Sequence edits to a nanobody against a DUF4351 domain-containing protein

The starting design was a 123-residue nanobody (VHH) modelled against a DUF4351 domain-containing protein from Ktedonobacter sp., possibly a single domain of that protein. Everything said here about structure and binding was drawn from computed predictions, not measurements.

Target sequence: MFDKLLEEDERVIALMAEREERGRIKGEVRGKAELLTTIIEIRFPTLAEKAHSKLQHVKRLREFDQLARLVVTAPDENALRWVLDIW

Starting nanobody: QVQLVESGGGLVQAGGSLRLSCTASGRTSDIDAMAWFRQAPGKERDRVSAIKLSDGNTWYHDSVKGRFTISRDNAKNTVYLQMNSLKPEDTAVYYCAALRPGSLALEESYAYWGQGTQVTVSS

This is the structural model for those sequences.
Amino acid sequence: MFDKLLEEDERVIALMAEREERGRIKGEVRGKAELLTTIIEIRFPTLAEKAHSKLQHVKRLREFDQLARLVVTAPDENALRWVLDIW
Amino acid sequence: QVQLVESGGGLVQAGGSLRLSCTASGRTSDIDAMAWFRQAPGKERDRVSAIKLSDGNTWYHDSVKGRFTISRDNAKNTVYLQMNSLKPEDTAVYYCAALRPGSLALEESYAYWGQGTQVTVSS
């Protein structure tokens, strides 16, 4: 009986860790989207609202790495607008 | 509603070339751009290239720049992906997708997808 209770505690702890990790990833995605929107606002203020709207639908951390490179290296507003349109 | 049909996939040796085609039919006025995506086994779908149908503006993922060329033939409602200097890492199912005009591109930017065409690059 006592060993069974310990096993249930370990299972609950594992489930809480999975939920915590899922929440951590969502928080990281949200933070990257906010940072990238801020960078876009600094470089091309007119695109800030479009960036905010588009970036909230990007859910994979790897995509933010690709977008960050494009945002930093975009030569002008039209180049970045095109990236936001197709993303 | 728009239907997309890909063709041109196959088996090719590393260093070789392939040309993919994607033909759109139906309400083609309901699309603004066409794009190629690819998905290798066990991996997430990746963006490859896109072209704006009105002016021919293009975009390429860094991994394919200089090797792949997207082009259009608006009279045929067709886009092409010329793939040169192919590498084993390019092995994937390639999907054609079409983008609705951007005013409401919140969740369904790419509303239309083809069935995919297999590209296999042997070493």
């Amino acid at each position: 009986m006592f060993d069974k209770l310990l096993e249930e505690d370990e299972r609950v702890i594992a489930l809480m860790a999975e939920r915590e990790e899922r929440g951590r990833i969502k928080g990281e995605v949200r933070g990257k989207a906010e940072l990238l929107t801020t960078i876009i606002e600094i470089r091309f203020p007119t695109l800030a609202e479009k960036a905010h709207s588009k970036l909230q639908h990007v859910k994979r951390l790897r995509e933010f790495d690709q977008l960050a490179r494009l945002v930093v290296t975009a030569p002008d507003e039209n180049a970045l607008r095109w990236v936001l349109d197709i993303w | 509603q728009v239907q997309l049909v890909e063709s041109g996939g196959g088996l090719v040796q590393a260093g070789g070339s392939l040309r993919l085609s994607c033909t759109a039919s139906g309400r083609t006025s309901d699309i603004d751009a066409m794009a190629w995506f690819r998905q290798a086994p066990g991996k997430e779908r990746d963006r490859v290239s896109a072209i704006k149908l009105s002016d021919g503006n293009t975009w390429y993922h860094d991994s394919v720049k200089g090797r792949f060329t997207i082009s259009r033939d608006n009279a045929k409602n067709t886009v092409y992906l010329q793939m040169n200097s192919l590498k084993p890492e390019d092995t994937a199912v390639y999907y054609c997708a079409a983008l609705r005009p951007g005013s409401l591109a919140l969740e369904e930017s790419y509303a239309y997808w083809g069935q995919g065409t297999q590209v296999t690059v042997s070493s």

With each chain numbered sequentially, the nanobody's CDR2 lay against the target's C-terminal end: A50 touched target I86, K52 and N57 touched target W82, and W59 met target L70, I86 and W87. In CDR3, Y110 packed against target I86 and hydrogen-bonded to its backbone, L106 rested on target H57, and S109 hydrogen-bonded to target K54. The framework supplied salt bridges, from E44 and D46 to the target's R60/R62 pair and from R47 to target E63. Each variant was compared with the parent sequence, the best design up to that point. Edited positions always belong to the nanobody.

Variant 1. L106V/E108L altered CDR3, where L106 lay against target H57 and E108 had no lasting contact. The modelled interaction got stronger, and both edits entered the parent sequence. V106 only grazed target S53, and L108 made no persistent contact, so the contacts did not explain the gain, and neither edit could be credited alone.

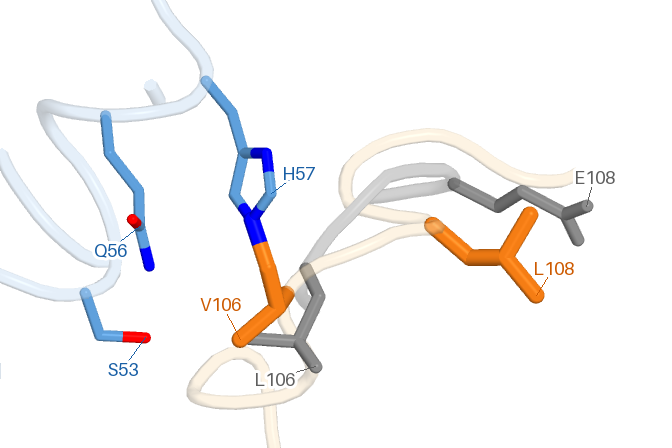
L106V/E108L near target S53, Q56 and H57, with old side chains gray, new ones orange and target residues blue. Dashes in these pictures mark polar contacts in a single prediction; only those that persist from model to model count as bonds in the text.

Variant 2. A50W/I51F enlarged neighboring CDR2 residues: A50, by then packed against target W82 and I86, and I51, which brushed target W82. The pair was expected to hurt severely and was discarded. No reliable complex was predicted. A tryptophan may not fit where a methyl group had sufficed, although I51F could also have been responsible.

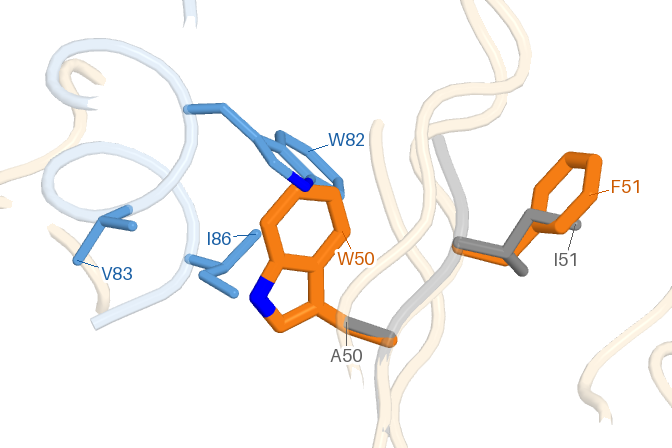
A50W/I51F overlaid on the parent pose, with target W82, V83 and I86.

Variant 3. L104F/Y110F combined an edit at L104, which had no regular target contact, with one at Y110, which lay on target I86 and hydrogen-bonded to its backbone. The modelled interaction became far weaker, and the parent sequence stood. The binding mode was left uncertain. Phenylalanine keeps the ring but lacks the hydroxyl that probably made that bond; added bulk at 104 was another possible cause.

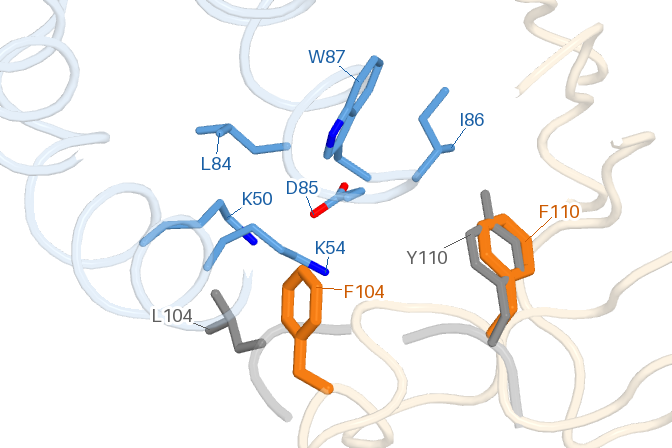
L104F/Y110F overlaid on the parent pose, with target K50, K54 and L84 to W87.

Variant 4. L99Q/E107D changed CDR3 residues L99, which packed against target I86, and E107, which lightly touched target H57. A large weakening of the modelled interaction ruled the pair out. The nanobody could not be placed with confidence. A polar amide plausibly made a poor partner for the hydrocarbon side chain of target I86, but the shorter acid at 107 may have contributed.

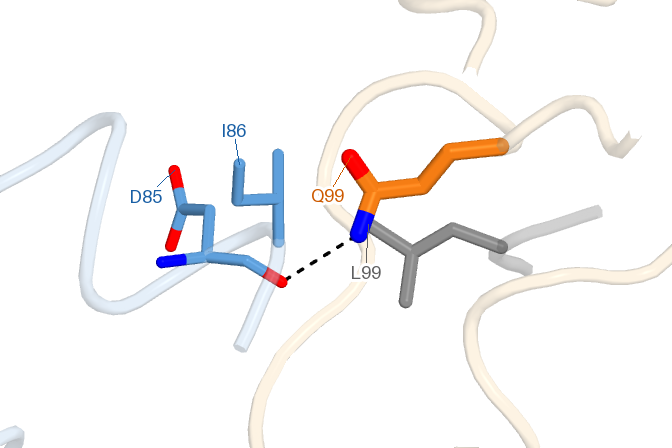
L99Q beside target D85 and I86.

Variant 5. G102N added a side chain at a CDR3 position with no sustained target contact. This edit was expected to help, and it joined the parent sequence. N102 also stayed clear of the target. Any benefit was presumably indirect, perhaps because replacing a flexible glycine narrowed the shapes available to the loop.

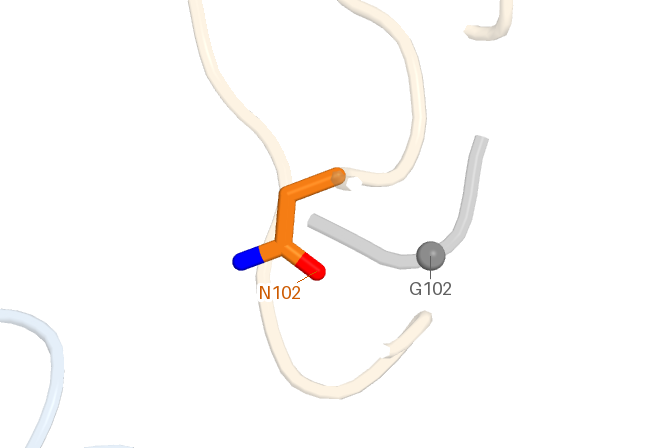
G102N with the two nanobodies superimposed and no target residue close enough to draw.

Variant 6. E107Y replaced a glutamate that now hydrogen-bonded to target S53. The modelled interaction was essentially unchanged, so the parent sequence was kept. Y107 lay across target S53, K54 and H57 and hydrogen-bonded to that histidine. Nanobody V106 gained packing with target E49 and a backbone hydrogen bond to target K50, while nanobody D46 lost its salt bridge to target R60. Gains and losses may have cancelled.

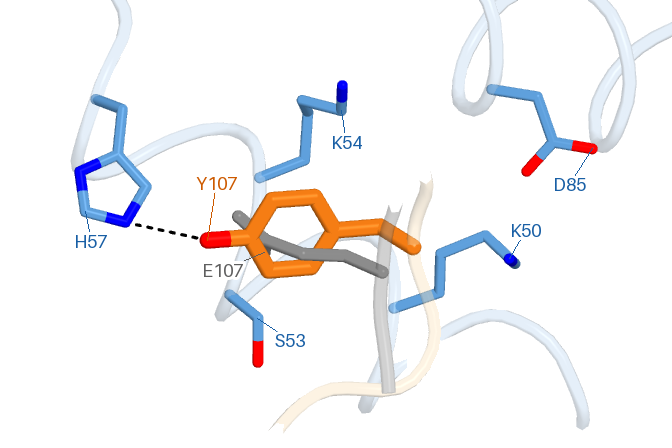
E107Y among target K50, S53, K54, H57 and D85.

Variant 7. I51M exchanged the branched CDR2 residue that skimmed target W82 for a longer, flexible one. It was expected to hurt badly and was not retained. M51 still only skimmed target W82, and framework H61 gained packing with target Q66. However, nanobody A50 lost contact with target W82, L99 with target I86, and E107 with target S53. These scattered losses suggested that isoleucine supported the shape of the binding surface.

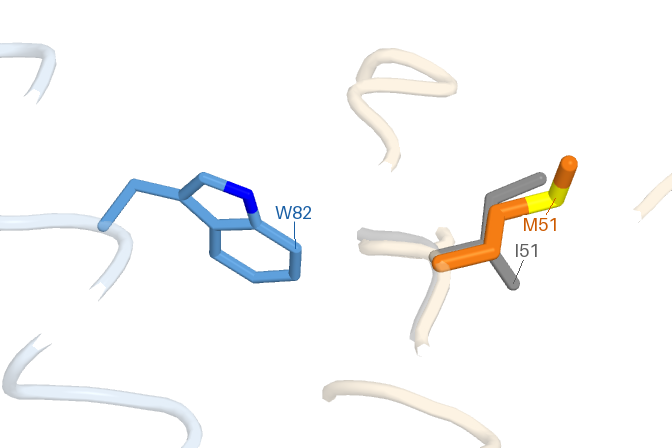
I51M next to target W82.

Variant 8. A50D/E107F edited the alanine against target W82 and I86 and the glutamate bonded to target S53. The modelled interaction got much weaker, and neither edit was kept. No dependable pose emerged. Burying a carboxylate against nonpolar side chains was a likely cost, though phenylalanine at 107, unlike glutamate or tyrosine, also offered no side-chain hydrogen bond.

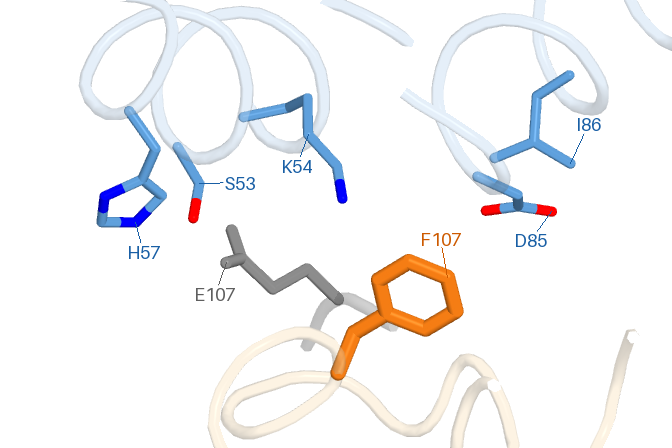
E107F overlaid on the parent pose, with target S53, K54, H57, D85 and I86.

Variant 9. A50F/W59I redistributed bulk in CDR2, where both old residues touched target W82 and I86 and W59 also reached target W87. Expected to hurt greatly, the combination was dropped. The prediction gave no trustworthy arrangement of the chains. A ring at 50 may have crowded the site, and isoleucine at 59 may have been too small to cover the patch that the indole had spanned.

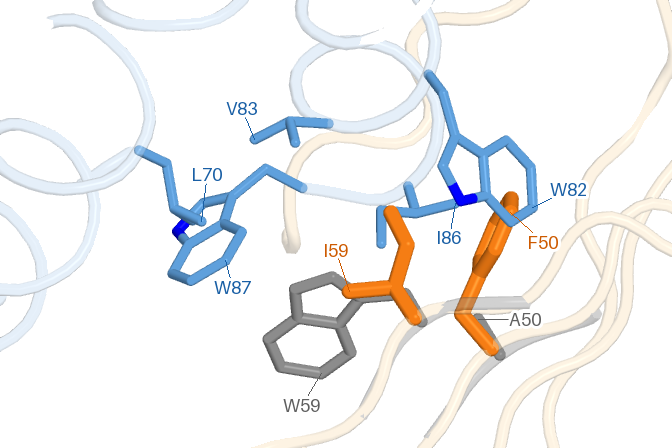
A50F/W59I overlaid on the parent pose, with target L70, W82, V83, I86 and W87.

Variant 10. L108E restored the starting residue at a position where leucine had by now settled against target D85, with its backbone hydrogen-bonded to target K54. The modelled interaction weakened sharply, so leucine stayed. The variant had no well-defined pose. Glutamate would have put a negative charge beside that of target D85, and such repulsion could also help explain the gain in variant 1.

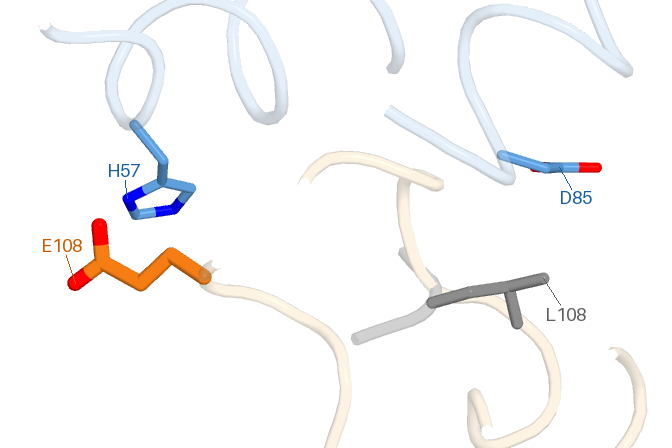
L108E overlaid on the parent pose, with target H57 and D85.

Variant 11. A50P/Y110R changed two residues that packed against target I86, with A50 also touching target W82 and Y110 supplying a hydrogen bond. The result was a far weaker modelled interaction, and the parent sequence remained. Docking was again uncertain. Proline could have distorted the strand leading into CDR2, while arginine traded a flat aromatic surface for a flexible, charged chain.

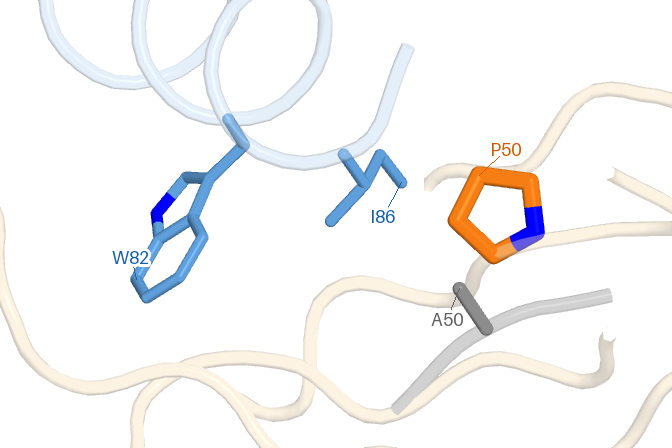
A50P beside target W82 and I86.

Variant 12. D32N/E107Y removed the charges of D32, a CDR1 residue without stable target contact, and E107, the partner of target S53. The pair was expected neither to help nor to hurt appreciably and was not adopted. Y107 again covered target S53, K54 and H57 and hydrogen-bonded to the histidine, while N32 formed no lasting contact. The resemblance to variant 6 suggested that D32N did little here.

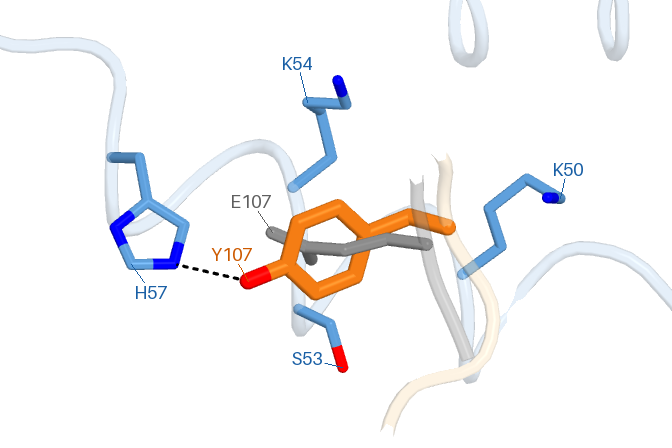
E107Y with target K50, S53, K54 and H57.

Variant 13. L108G/Y110K replaced the CDR3 side chains lying on the adjacent target residues D85 and I86, respectively. The modelled interaction got substantially weaker, and both edits were set aside. No binding orientation was well supported. Glycine may have loosened the loop as well as removing packing, and lysine probably could not reproduce the fit of the tyrosine ring.

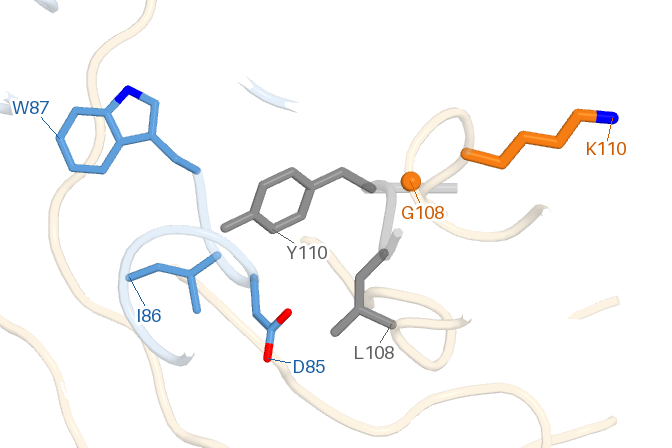
L108G/Y110K overlaid on the parent pose, with target D85, I86 and W87.

Variant 14. K52T shortened a CDR2 side chain that rested on target W82. On its own, this edit was expected to hurt heavily, and K52 was preserved. The model failed to settle on a credible complex. Lysine can lay its methylene chain along an indole and place its charge near the ring; threonine probably lacked the reach for either.

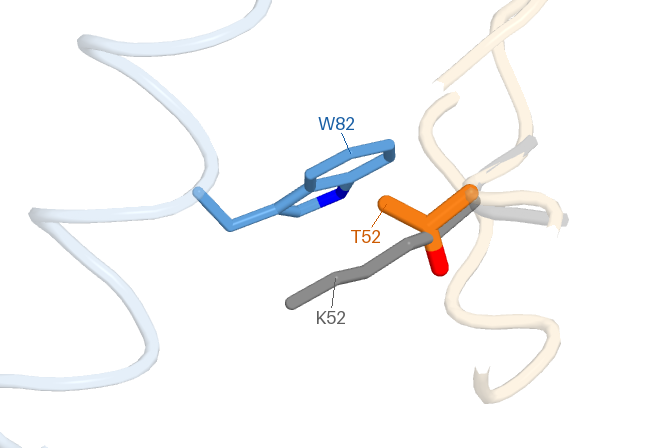
K52T overlaid on the parent pose, with target W82.

Variant 15. L99F put an aromatic ring in place of the leucine that met target I86. The modelled interaction was much weaker, leaving the parent sequence as it was. The nanobody's placement became unreliable. Since phenylalanine is also hydrophobic, the site appeared to depend on leucine's size and shape as well as its nonpolar character.

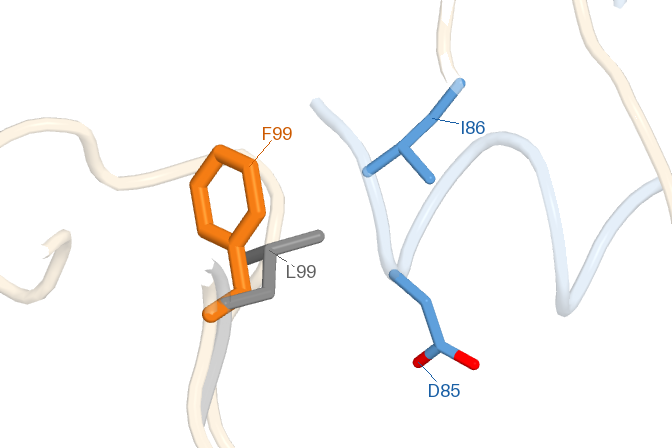
L99F overlaid on the parent pose, with target D85 and I86.

Variant 16. D32N/N57R edited the noncontacting D32 in CDR1 and N57 in CDR2, which packed against target W82. Together they made the modelled interaction stronger, and both passed into the parent sequence. R57 kept the contact with target W82, N32 still had none of its own, and nanobody V106 gained a backbone hydrogen bond to target K50. Arginine can form a cation–π interaction with tryptophan, and D32N had seemed neutral in variant 12. N57R was therefore the likelier contributor, but it was never tested alone.

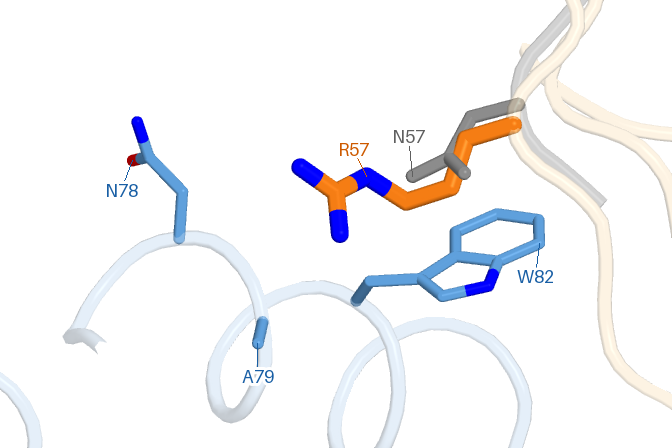
N57R near target N78, A79 and W82.

Variant 17. I51L/Y110V changed the isoleucine at the edge of target W82 and the tyrosine that packed against and hydrogen-bonded to target I86. The pair was expected to hurt considerably and was not carried forward. No convincing pose was obtained. Valine lacks both the ring and the hydroxyl, and variant 7 had suggested that even a conservative edit at 51 could be disruptive, so either might have been the cause.

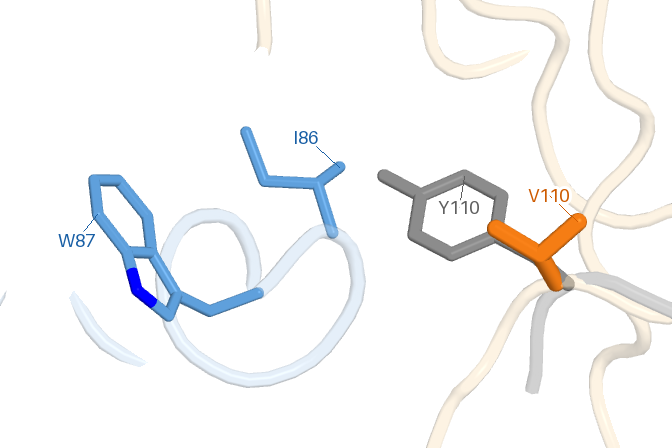
Y110V overlaid on the parent pose, with target I86 and W87.

The best design overall was variant 16, which differed from the start by D32N/N57R/G102N/L106V/E108L. Its modelled interaction was far stronger than that of the starting nanobody, and its interface was predicted with confidence.

Final nanobody: QVQLVESGGGLVQAGGSLRLSCTASGRTSDINAMAWFRQAPGKERDRVSAIKLSDGRTWYHDSVKGRFTISRDNAKNTVYLQMNSLKPEDTAVYYCAALRPNSLAVELSYAYWGQGTQVTVSS

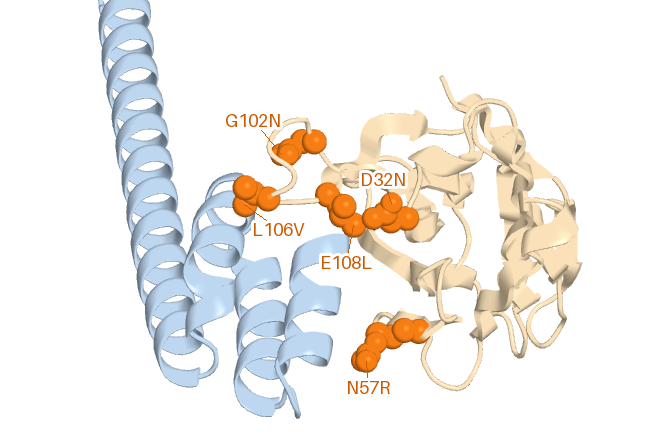
The whole final complex, with the target pale blue, the nanobody pale orange and side chains that differ from the start as orange spheres.

The predictions favored a binder that closely enclosed the target's C-terminal W82, I86 and W87. Around target I86, they favored a small residue at nanobody position 50, leucine at 99, tryptophan at 59 (also covering target W87) and a hydrogen-bonding tyrosine at 110. Against target W82, they favored long cationic side chains, lysine at 52 and probably arginine at 57, with isoleucine retained at 51. In CDR3, leucine was preferred at 108 beside target D85 and asparagine over glycine at 102, while 107 accepted glutamate or tyrosine along the target helix bearing S53 and K54. The framework's E44, D46 and R47 complemented target R60, R62 and E63, and its H61 hydrogen-bonded to target Q66, although none of these was varied.

The edits most clearly disfavored were an acid at 108, a short side chain at 52, a ring at 99 and methionine at 51. Every variant that replaced nanobody A50, W59 or Y110 was also predicted to bind far more weakly, but each carried a second edit, so the case for conserving those residues was less direct.